Target, a flavoprotein domain-containing protein: MTNILIGATGSIAAIKIPLLVDFFQKHANINVKVVLTESAHFFVKDMEIHCPVYREQDEWNEWKKISDPILHIELRNWADIMVIAPLDANTLGKLANGLCDNLLTCVLRAWDVSKPVVACPAMNTSMWHHPFTAKHLQVLESVLDYKIIQPISKKLACGDTGIGAMAESQYISDYVLEMIDGKVLAGLTVEDVNK

Starting design, a 93-residue minibinder: SEEARREFRELLREIGRYGVADDEEQAELYGGFDFKGFLDQLEEILERGDDIAELDRMIEDAEAQLSDDDPNQKLFKQFLVRLAESAKEVLAQ

Backbone model:
């Protein structure tokens, strides 16, 4: 059983979370949970998401006694893989600087570095080309060992190249599933391969 | 109230800033729907503080243009309708 935690941040690409959840749940060995930033919740409220969904307020609403579990620690312990889809420019900057001011960033600030994180950026083209975007992505990749799924690149009618839309939900699902299969294969030793 | 309208207009600007990456590609994904125009119209209505009937027409237009058979278009339509309904609630305050 593989537990996938999806973190969604403030981009219209968050409306694709129901599709991404459904793609993962086609697989009997996968459990899914979703954490929304408040900005992401705005995009998806009133949509059906076929898994448990958590918001910032759920941590306070479920904490009734001092012995009750802390939600961001529970989610961090439950998850085998984190998928951040969409990752907006604001949360990208927070993660690159170690900020933890909401449920999702607290999960990630406490994240077990041996567990993979896949990040799927989504922002407008001007934000994507900003020098801070490249700098922050380098921190995620080089310091935090996140896997970055590049946003979509498309040539516009005016002749310029537009880039910044989140990768397709099917592509993200396939990438993560291949990573899960690769972890099984990576359990093989060099001795097994060298026979 | 005017304060609620101003706050919602700021949210719409934020949505447009973060949610309309590569307008042409997003339009193709969402059936050619003019999302930027929809957001601009909402912002104008909220600035004037009037015309709930125009919001109803915007909902009808979105429902007519976007297909329930395409999962991306269905999700996008649900979002657009909710956005216009939220604007109606703000205007009614």
């Amino acid at each position: 059983m593989t537990n996938i935690l999806i973190g969604a941040t403030g981009s219209i690409a968050a409306i694709k979370i129901p599709l991404l959840v459904d793609f993962f749940q086609k697989h009997a060995n996968i459990n899914v949970k979703v954490v929304l930033t408040e900005s992401a919740h705005f995009f998806v409220k009133d949509m059906e998401i076929h898994c448990p969904v958590y918001r910032e307020q759920d941590e306070w609403n479920e904490w009734k006694k001092i012995s009750d579990p802390i939600l961001h620690i529970e989610l961090r312990n439950w998850a085998d893989i984190m998928v951040i889809a969409p990752l907006d420019a604001n949360t990208l900057g927070k993660l690159a600087n170690g900020l933890c001011d909401n449920l999702l960033t607290c999960v990630l600030r406490a994240w077990d570095v041996s567990k993979p994180v896949v990040a799927c950026p989504a922002m407008n083209t001007s934000m994507w080309h900003h020098p801070f975007t490249a700098k922050h992505l380098q921190v995620l990749e080089s310091v935090l060992d996140y896997k970055i799924i590049q946003p979509i690149s498309k040539k516009l009618a005016c002749g310029d190249t537009g880039i910044g839309a989140m990768a397709e939900s099917q592509y993200i699902s396939d990438y993560v599933l291949e990573m899960i299969d690769g972890k099984v294969l990576a359990g093989l030793t060099v001795e097994d391969v060298n026979k | 109230s005017e304060e609620a309208r101003r706050e919602f207009r700021e949210l719409l600007r934020e949505i447009g800033r973060y949610g309309v990456a590569d307008d042409e590609e997003q339009a193709e994904l969402y059936g050619g729907f003019d999302f930027k125009g929809f957001l601009d119209q909402l912002e104008e209505i909220l600035e004037r503080g009037d015309d709930i009937a125009e919001l109803d027409r915007m909902i009808e237009d979105a429902e007519a243009q976007l297909s329930d058979d395409d999962p991306n278009q269905k999700l996008f339509k649900q979002f657009l309708v909710r956005l216009a309904e939220s604007a109606k609630e703000v205007l009614a305050q």

The site centered on a hydrophobic patch formed by the target's helical residues I12, I15, F42 and F43. Around it lay the target's charged K16, K45 and D46, polar N124 and T125, and strand residues K154 to L156. The binder met this surface mainly with helices 1 and 4. All structures were computed, and every statement about binding is a prediction from a modeled interface, not a measurement. Each round was compared with the reference, the best design up to that point.

## Round 1: Y18M+E24W+F35Y+L75Y

Binder Y18 lay against target M127, F35 against target I12, and L75 against target I15 and M47, while E24 grazed target K154 and L156. With all four replaced, predicted binding was about the same, and the starting design remained the reference. The pose shifted: M18 reached target S39 and F43, Y35 kept target I12, Y75 met target I15, P18 and L19, and W24 had no lasting contact. Gains and losses may have canceled.

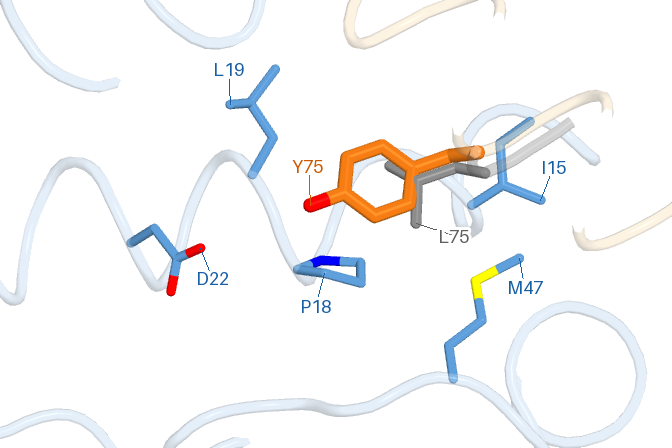
L75Y, with the old side chain gray, the new one orange, and target residues including I15, P18, L19 and M47 blue. Throughout, dashed lines are the polar contacts of just the one model drawn; the text follows the consensus of the predictions, so the two can differ.

## Round 2: L75K+Q78I

In binder helix 4, L75 touched target I15 and M47, whereas Q78 had no consistent partner. The variant came out behind in the prediction. It could not be placed reliably, but a lysine charge against nonpolar side chains was a plausible cost.

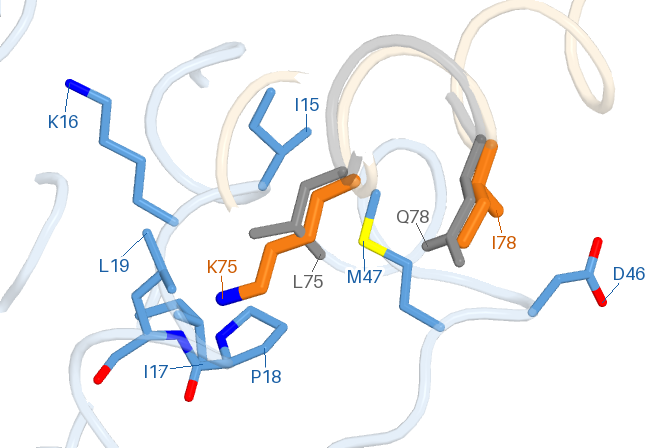
L75K+Q78I laid onto the reference pose, near target I15, L19 and M47.

## Round 3: Q26A

Binder loop residue Q26 rested on target A165. Shortening it to alanine left predicted affinity essentially unchanged, and the reference stayed. The pose was uncertain, though the result suggested that the glutamine contributed little.

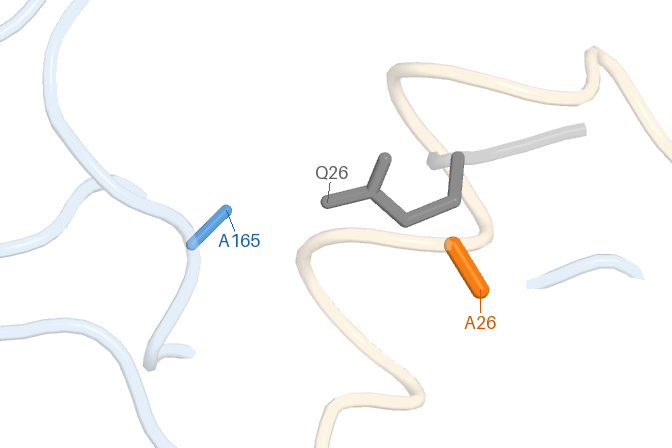
Q26A beside target A165.

## Round 4: L75A

This substitution alone trimmed the binder leucine that covered target I15 and M47. Predicted affinity fell. No dependable pose emerged, but alanine was probably too short to cover that hydrophobic surface.

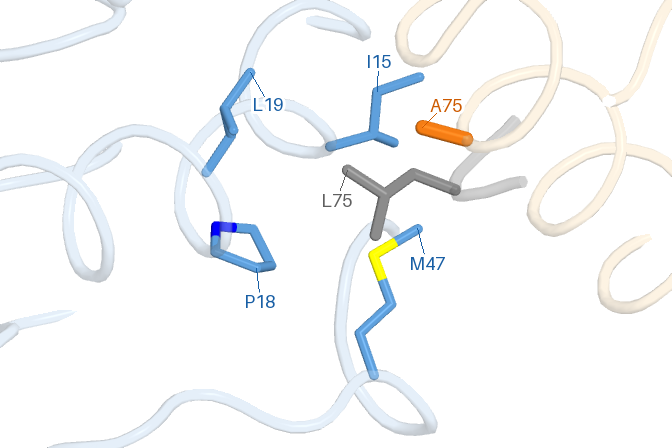
L75A with target I15, P18, L19 and M47.

## Round 5: Y30F+F35K

The binder's loop residue Y30 contacted target I15, and F35 in helix 2 contacted target I12. The variant was predicted to bind more weakly. Its placement was unresolved. Lysine beside target I12 may have been unfavorable, although the loss of the tyrosine hydroxyl could also have mattered.

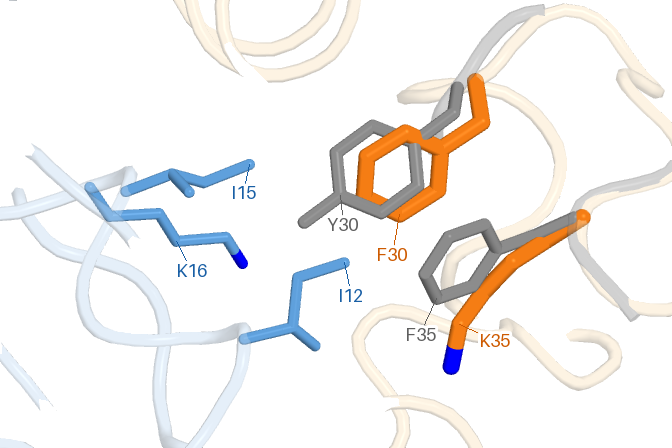
Y30F+F35K laid onto the reference pose, with target I12, I15 and K16.

## Round 6: I15Y+E28K+L75F+L83V

Binder I15 sat on target F42 and F43, L83 on target F42, and L75 on target I15 and M47; binder E28 only brushed target K154. Predicted binding was weaker. Without a trustworthy pose, possible crowding by the new rings could not be separated from the charge reversal or the shorter valine.

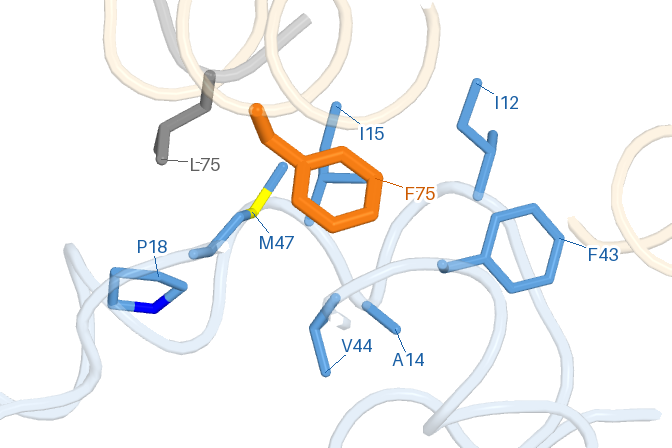
L75F laid onto the reference pose, near target I15, F43 and M47.

## Round 7: D22E

D22, in binder helix 1, had no persistent contact with the target. Glutamate came out level in the prediction and was not kept. It lay against target S11, I12 and M123, hydrogen-bonding to S11 and the I12 backbone. Binder E25 also gained a hydrogen bond to the target T125 backbone. These added contacts did not explain the flat result.

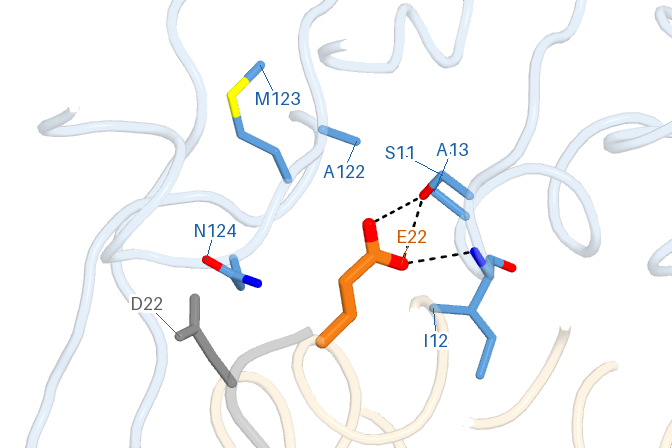
D22E near target S11, I12 and M123, with the old binder laid onto the new pose.

## Round 8: Y18L

Binder Y18, in helix 1, leaned on target M127. With leucine there, predicted affinity rose, and this design became the reference. In a shifted pose, L18 settled against target S39, F42 and F43, while binder E14 gained target F42 and binder E28 gained target K154. A compact nonpolar side chain probably suited the aromatic patch. Methionine had reached the same area in round 1, but its accompanying substitutions obscured its effect.

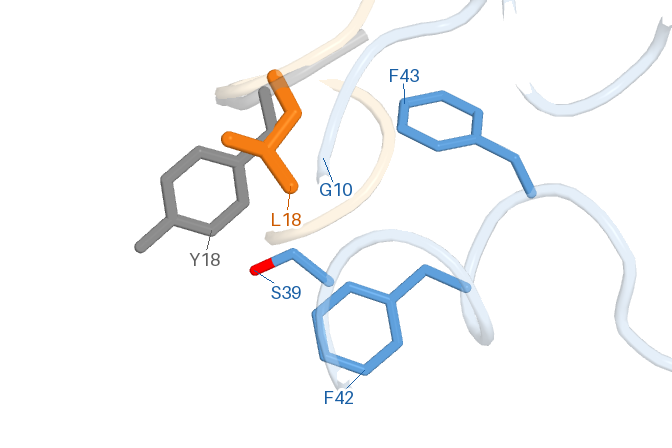
Y18L near target S39, F42 and F43, with the old binder laid onto the new pose.

## Round 9: E25K+Q26Y

Binder E25 lightly touched target G164 and A165, and binder Q26 had no stable contact in this reference. The pair came out far behind in the prediction. The model gave no reliable pose. A positive charge near the target's lysine-bearing strand, or a bulky ring in the binder loop, might have been responsible.

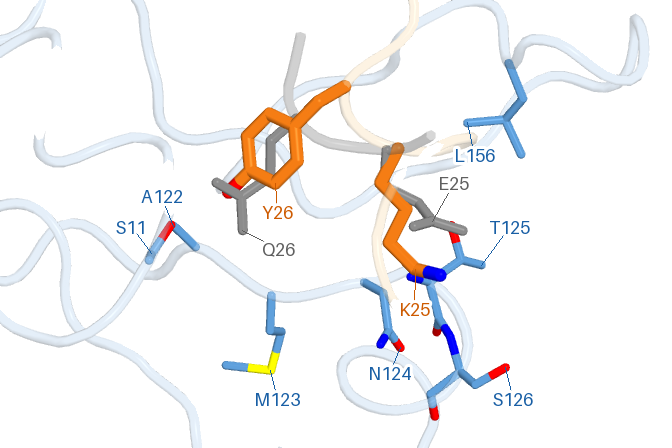
E25K+Q26Y laid onto the reference pose, near target N124, T125 and L156.

## Round 10: P71I+R82G

In binder helix 4, P71 made no regular contact, while R82 lay on target D46 and M47 and hydrogen-bonded to the D46 backbone. The variant was expected to be a stronger binder, and both substitutions were carried forward. I71 reached target L19, whereas G82 scarcely met target D46. Binder Y30 gained target I15 and binder E28 bonded to the target K155 backbone, though binder L18 lost target F42. The added hydrophobic coverage may have outweighed the lost arginine contacts, but neither substitution was tested alone.

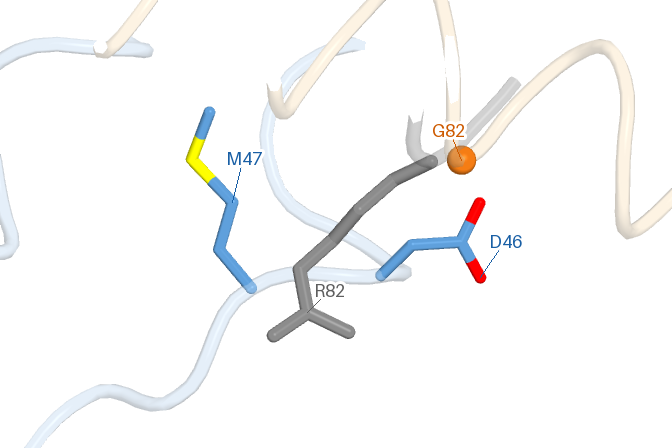
R82G beside target D46 and M47.

## Round 11: E14Q+I71P

Binder E14 rested against target F42, and binder I71 against target L19. Predicted binding weakened. Q14 kept its contact, but the restored proline only skimmed target L19, and binder Y30 lost target I15. This was consistent with a useful role for isoleucine at 71, although E14Q could have contributed.

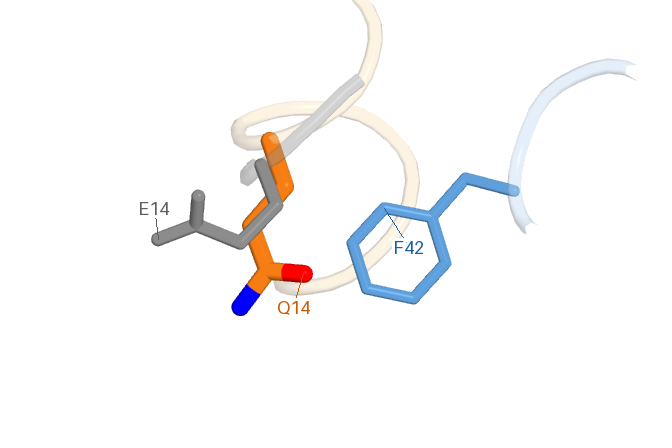
E14Q beside target F42.

## Round 12: E25R+F76M

Binder E25 now lay against target N124, T125 and L156, hydrogen-bonding to the side chain and backbone of T125. Binder F76 covered target I12 and I15. Predicted affinity fell sharply. No pose was convincing. Arginine could not have accepted hydrogen bonds as glutamate did, and methionine lacked the broad aromatic face, so either might have hurt.

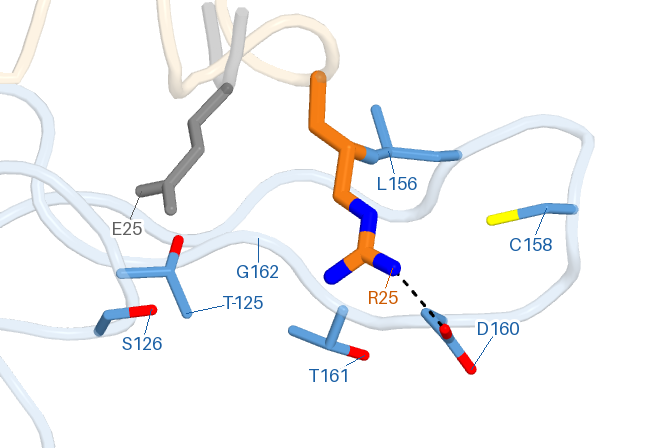
E25R near target T125, L156 and D160.

## Round 13: E25A

Alanine removed the binder carboxylate that bonded to target T125, beside N124 and L156. The prediction hardly moved, and the reference kept E25. A25 made no sustained contact, and binder D22 and E28 lost their hydrogen bonds to target S11 and K155. These polar contacts therefore seemed dispensable, so the large losses in rounds 9 and 12 more likely came from the long positive side chains or their partner substitutions.

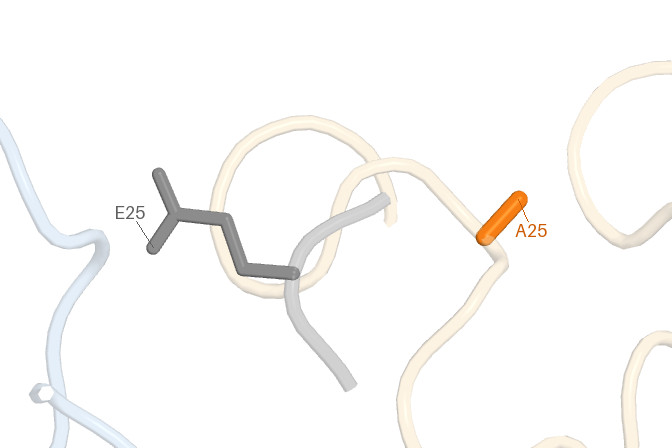
E25A, with the old binder laid onto the new pose and no target residue close enough to draw.

## Round 14: F76P

Binder F76 projected from helix 4 onto target I12 and I15. The proline variant was expected to be a much weaker binder. Its pose was undetermined. Proline removed the ring and probably also distorted the helix, since it lacks a backbone amide hydrogen.

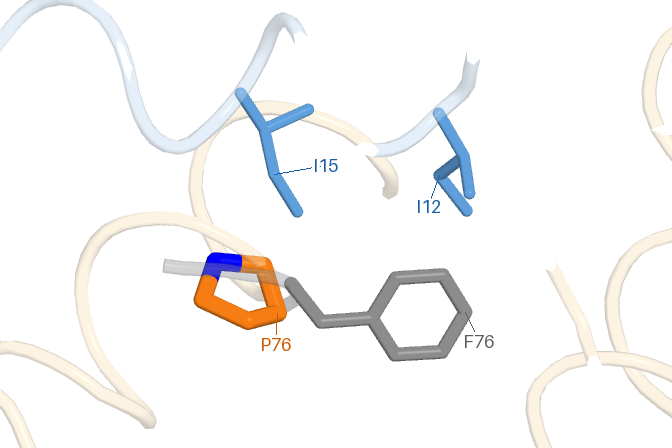
F76P with target I12 and I15.

## Round 15: D23V

D23, in binder helix 1, had no steady partner on the target. With valine, the design was predicted to bind far more tightly and became the reference. V23 nestled against target I12, which binder F79 now also contacted. Binder D22 gained target N124 but lost its bond to S11, and binder E28 and Y30 lost contacts too. Replacing a charge with a nonpolar group beside target I12 likely outweighed those losses.

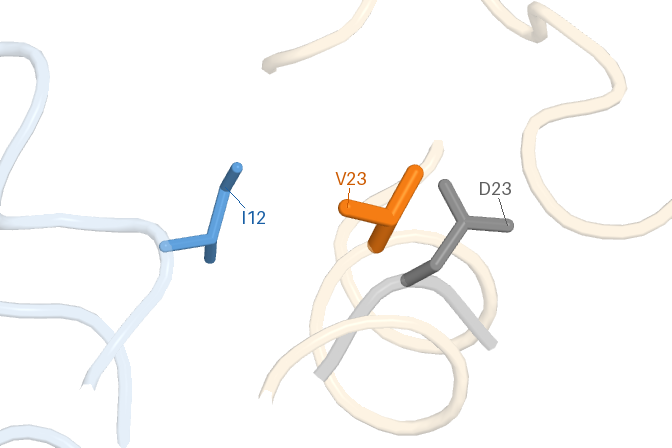
D23V beside target I12.

## Round 16: L18T+L75M

Binder L18 contacted target S39 and F43, and binder L75 contacted target I15, K16 and L19. This variant came out behind in the prediction. T18 hardly reached target F43, while M75 still lay on target I15, P18 and L19. The smaller, more polar threonine seemed the likelier cause, though it was not isolated.

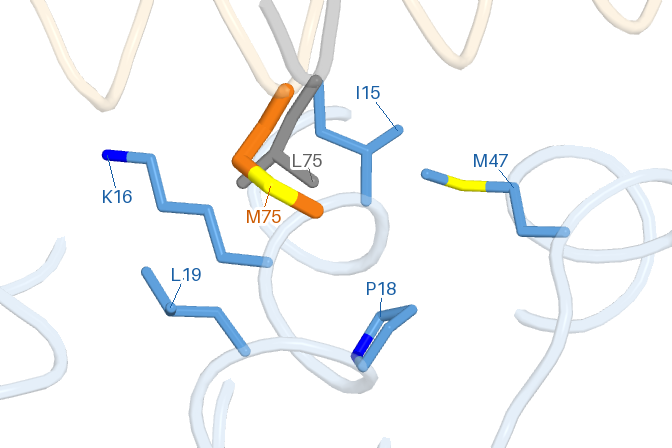
L75M near target I15, K16, P18 and L19.

## Round 17: E25A+Q26N+L29E+S86R

Binder E25 bonded to target T125, Q26 touched target A165, L29 lay along target K154, and S86 hydrogen-bonded to target K45 and D46. Predicted binding was much weaker. A25 and N26 kept only marginal contacts. E29 formed salt bridges with target K16 and K154, and R86 formed one with target D46 while approaching the like-charged K45. Stripping water from the new charges may have cost more than the bridges returned, but no single cause was established.

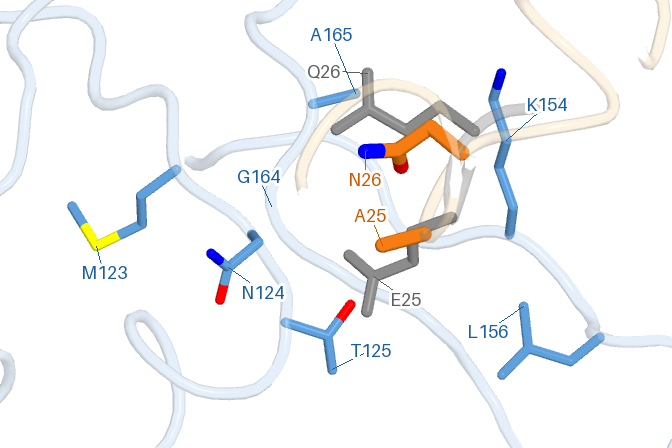
E25A+Q26N near target N124, T125, K154 and A165.

## Round 18: L11I+G19A+L83K+S86R

In binder helix 1, L11 touched target F42 and K45, and G19 grazed target F43. In helix 4, L83 brushed target D46, and S86 bonded to target K45 and D46. Predicted affinity rose, making this the reference. I11 kept target F42, and A19 fitted against target I12 and F43. K83 hydrogen-bonded to the target F42 backbone, and both K83 and R86 formed salt bridges with target D46, although R86 lay close to target K45. Fuller packing and charge pairing may both have helped, but their shares were unknown.

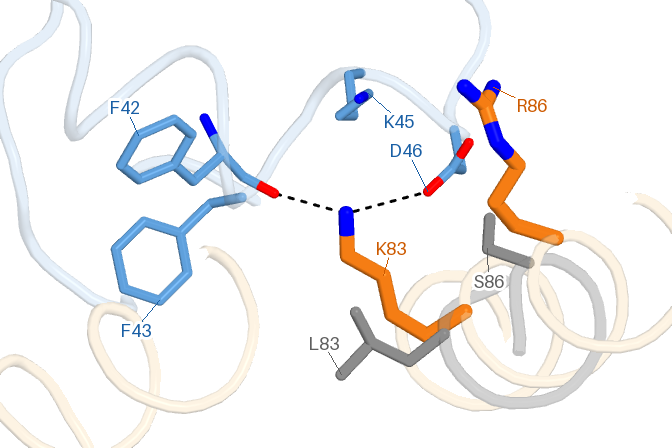
L83K+S86R with target F42, F43, K45 and D46.

## The resulting design

The best design carried L11I+Y18L+G19A+D23V+P71I+R82G+L83K+S86R. It came out far ahead of the start in the prediction, with a confidently modeled interface.

Its sequence: SEEARREFREILREIGRLAVADVEEQAELYGGFDFKGFLDQLEEILERGDDIAELDRMIEDAEAQLSDDDINQKLFKQFLVGKAERAKEVLAQ

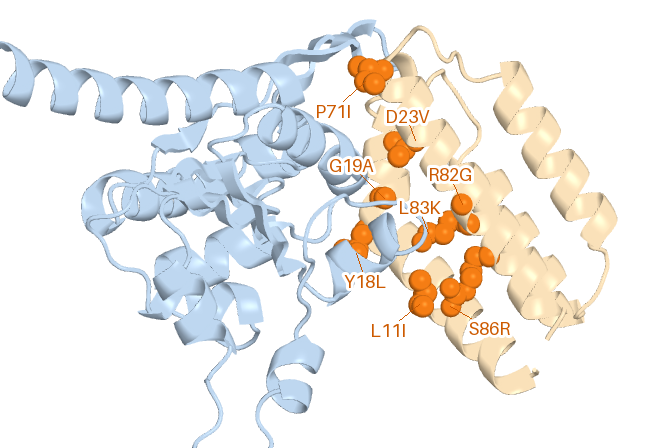
The whole final complex, with the target pale blue, the binder pale orange, and side chains that differ from the start as orange spheres.

## What the predictions favored

The predictions chiefly favored nonpolar coverage of target I12, I15, L19, F42 and F43. Binder helix 1 supplied it with aliphatic side chains at 11, 15, 18, 19 and 23, and the clearest evidence supported leucine at 18 and valine at 23. Helix 4 supplied isoleucine at 71, leucine at 75, and phenylalanines at 76 and 79. At the rim, positive side chains at binder 83 and 86 paired with target D46, though they were favored only as part of a combination.

The predictions disfavored alanine at binder 75 and proline at 76. Less certainly, because they came with other substitutions, they disfavored lysine at 35 or 75, threonine at 18, glutamate at 29, and a positive charge at 25. Extra hydrogen bonds and salt bridges did not reliably raise predicted affinity, while a close nonpolar fit around target I12 and F43 was the better guide.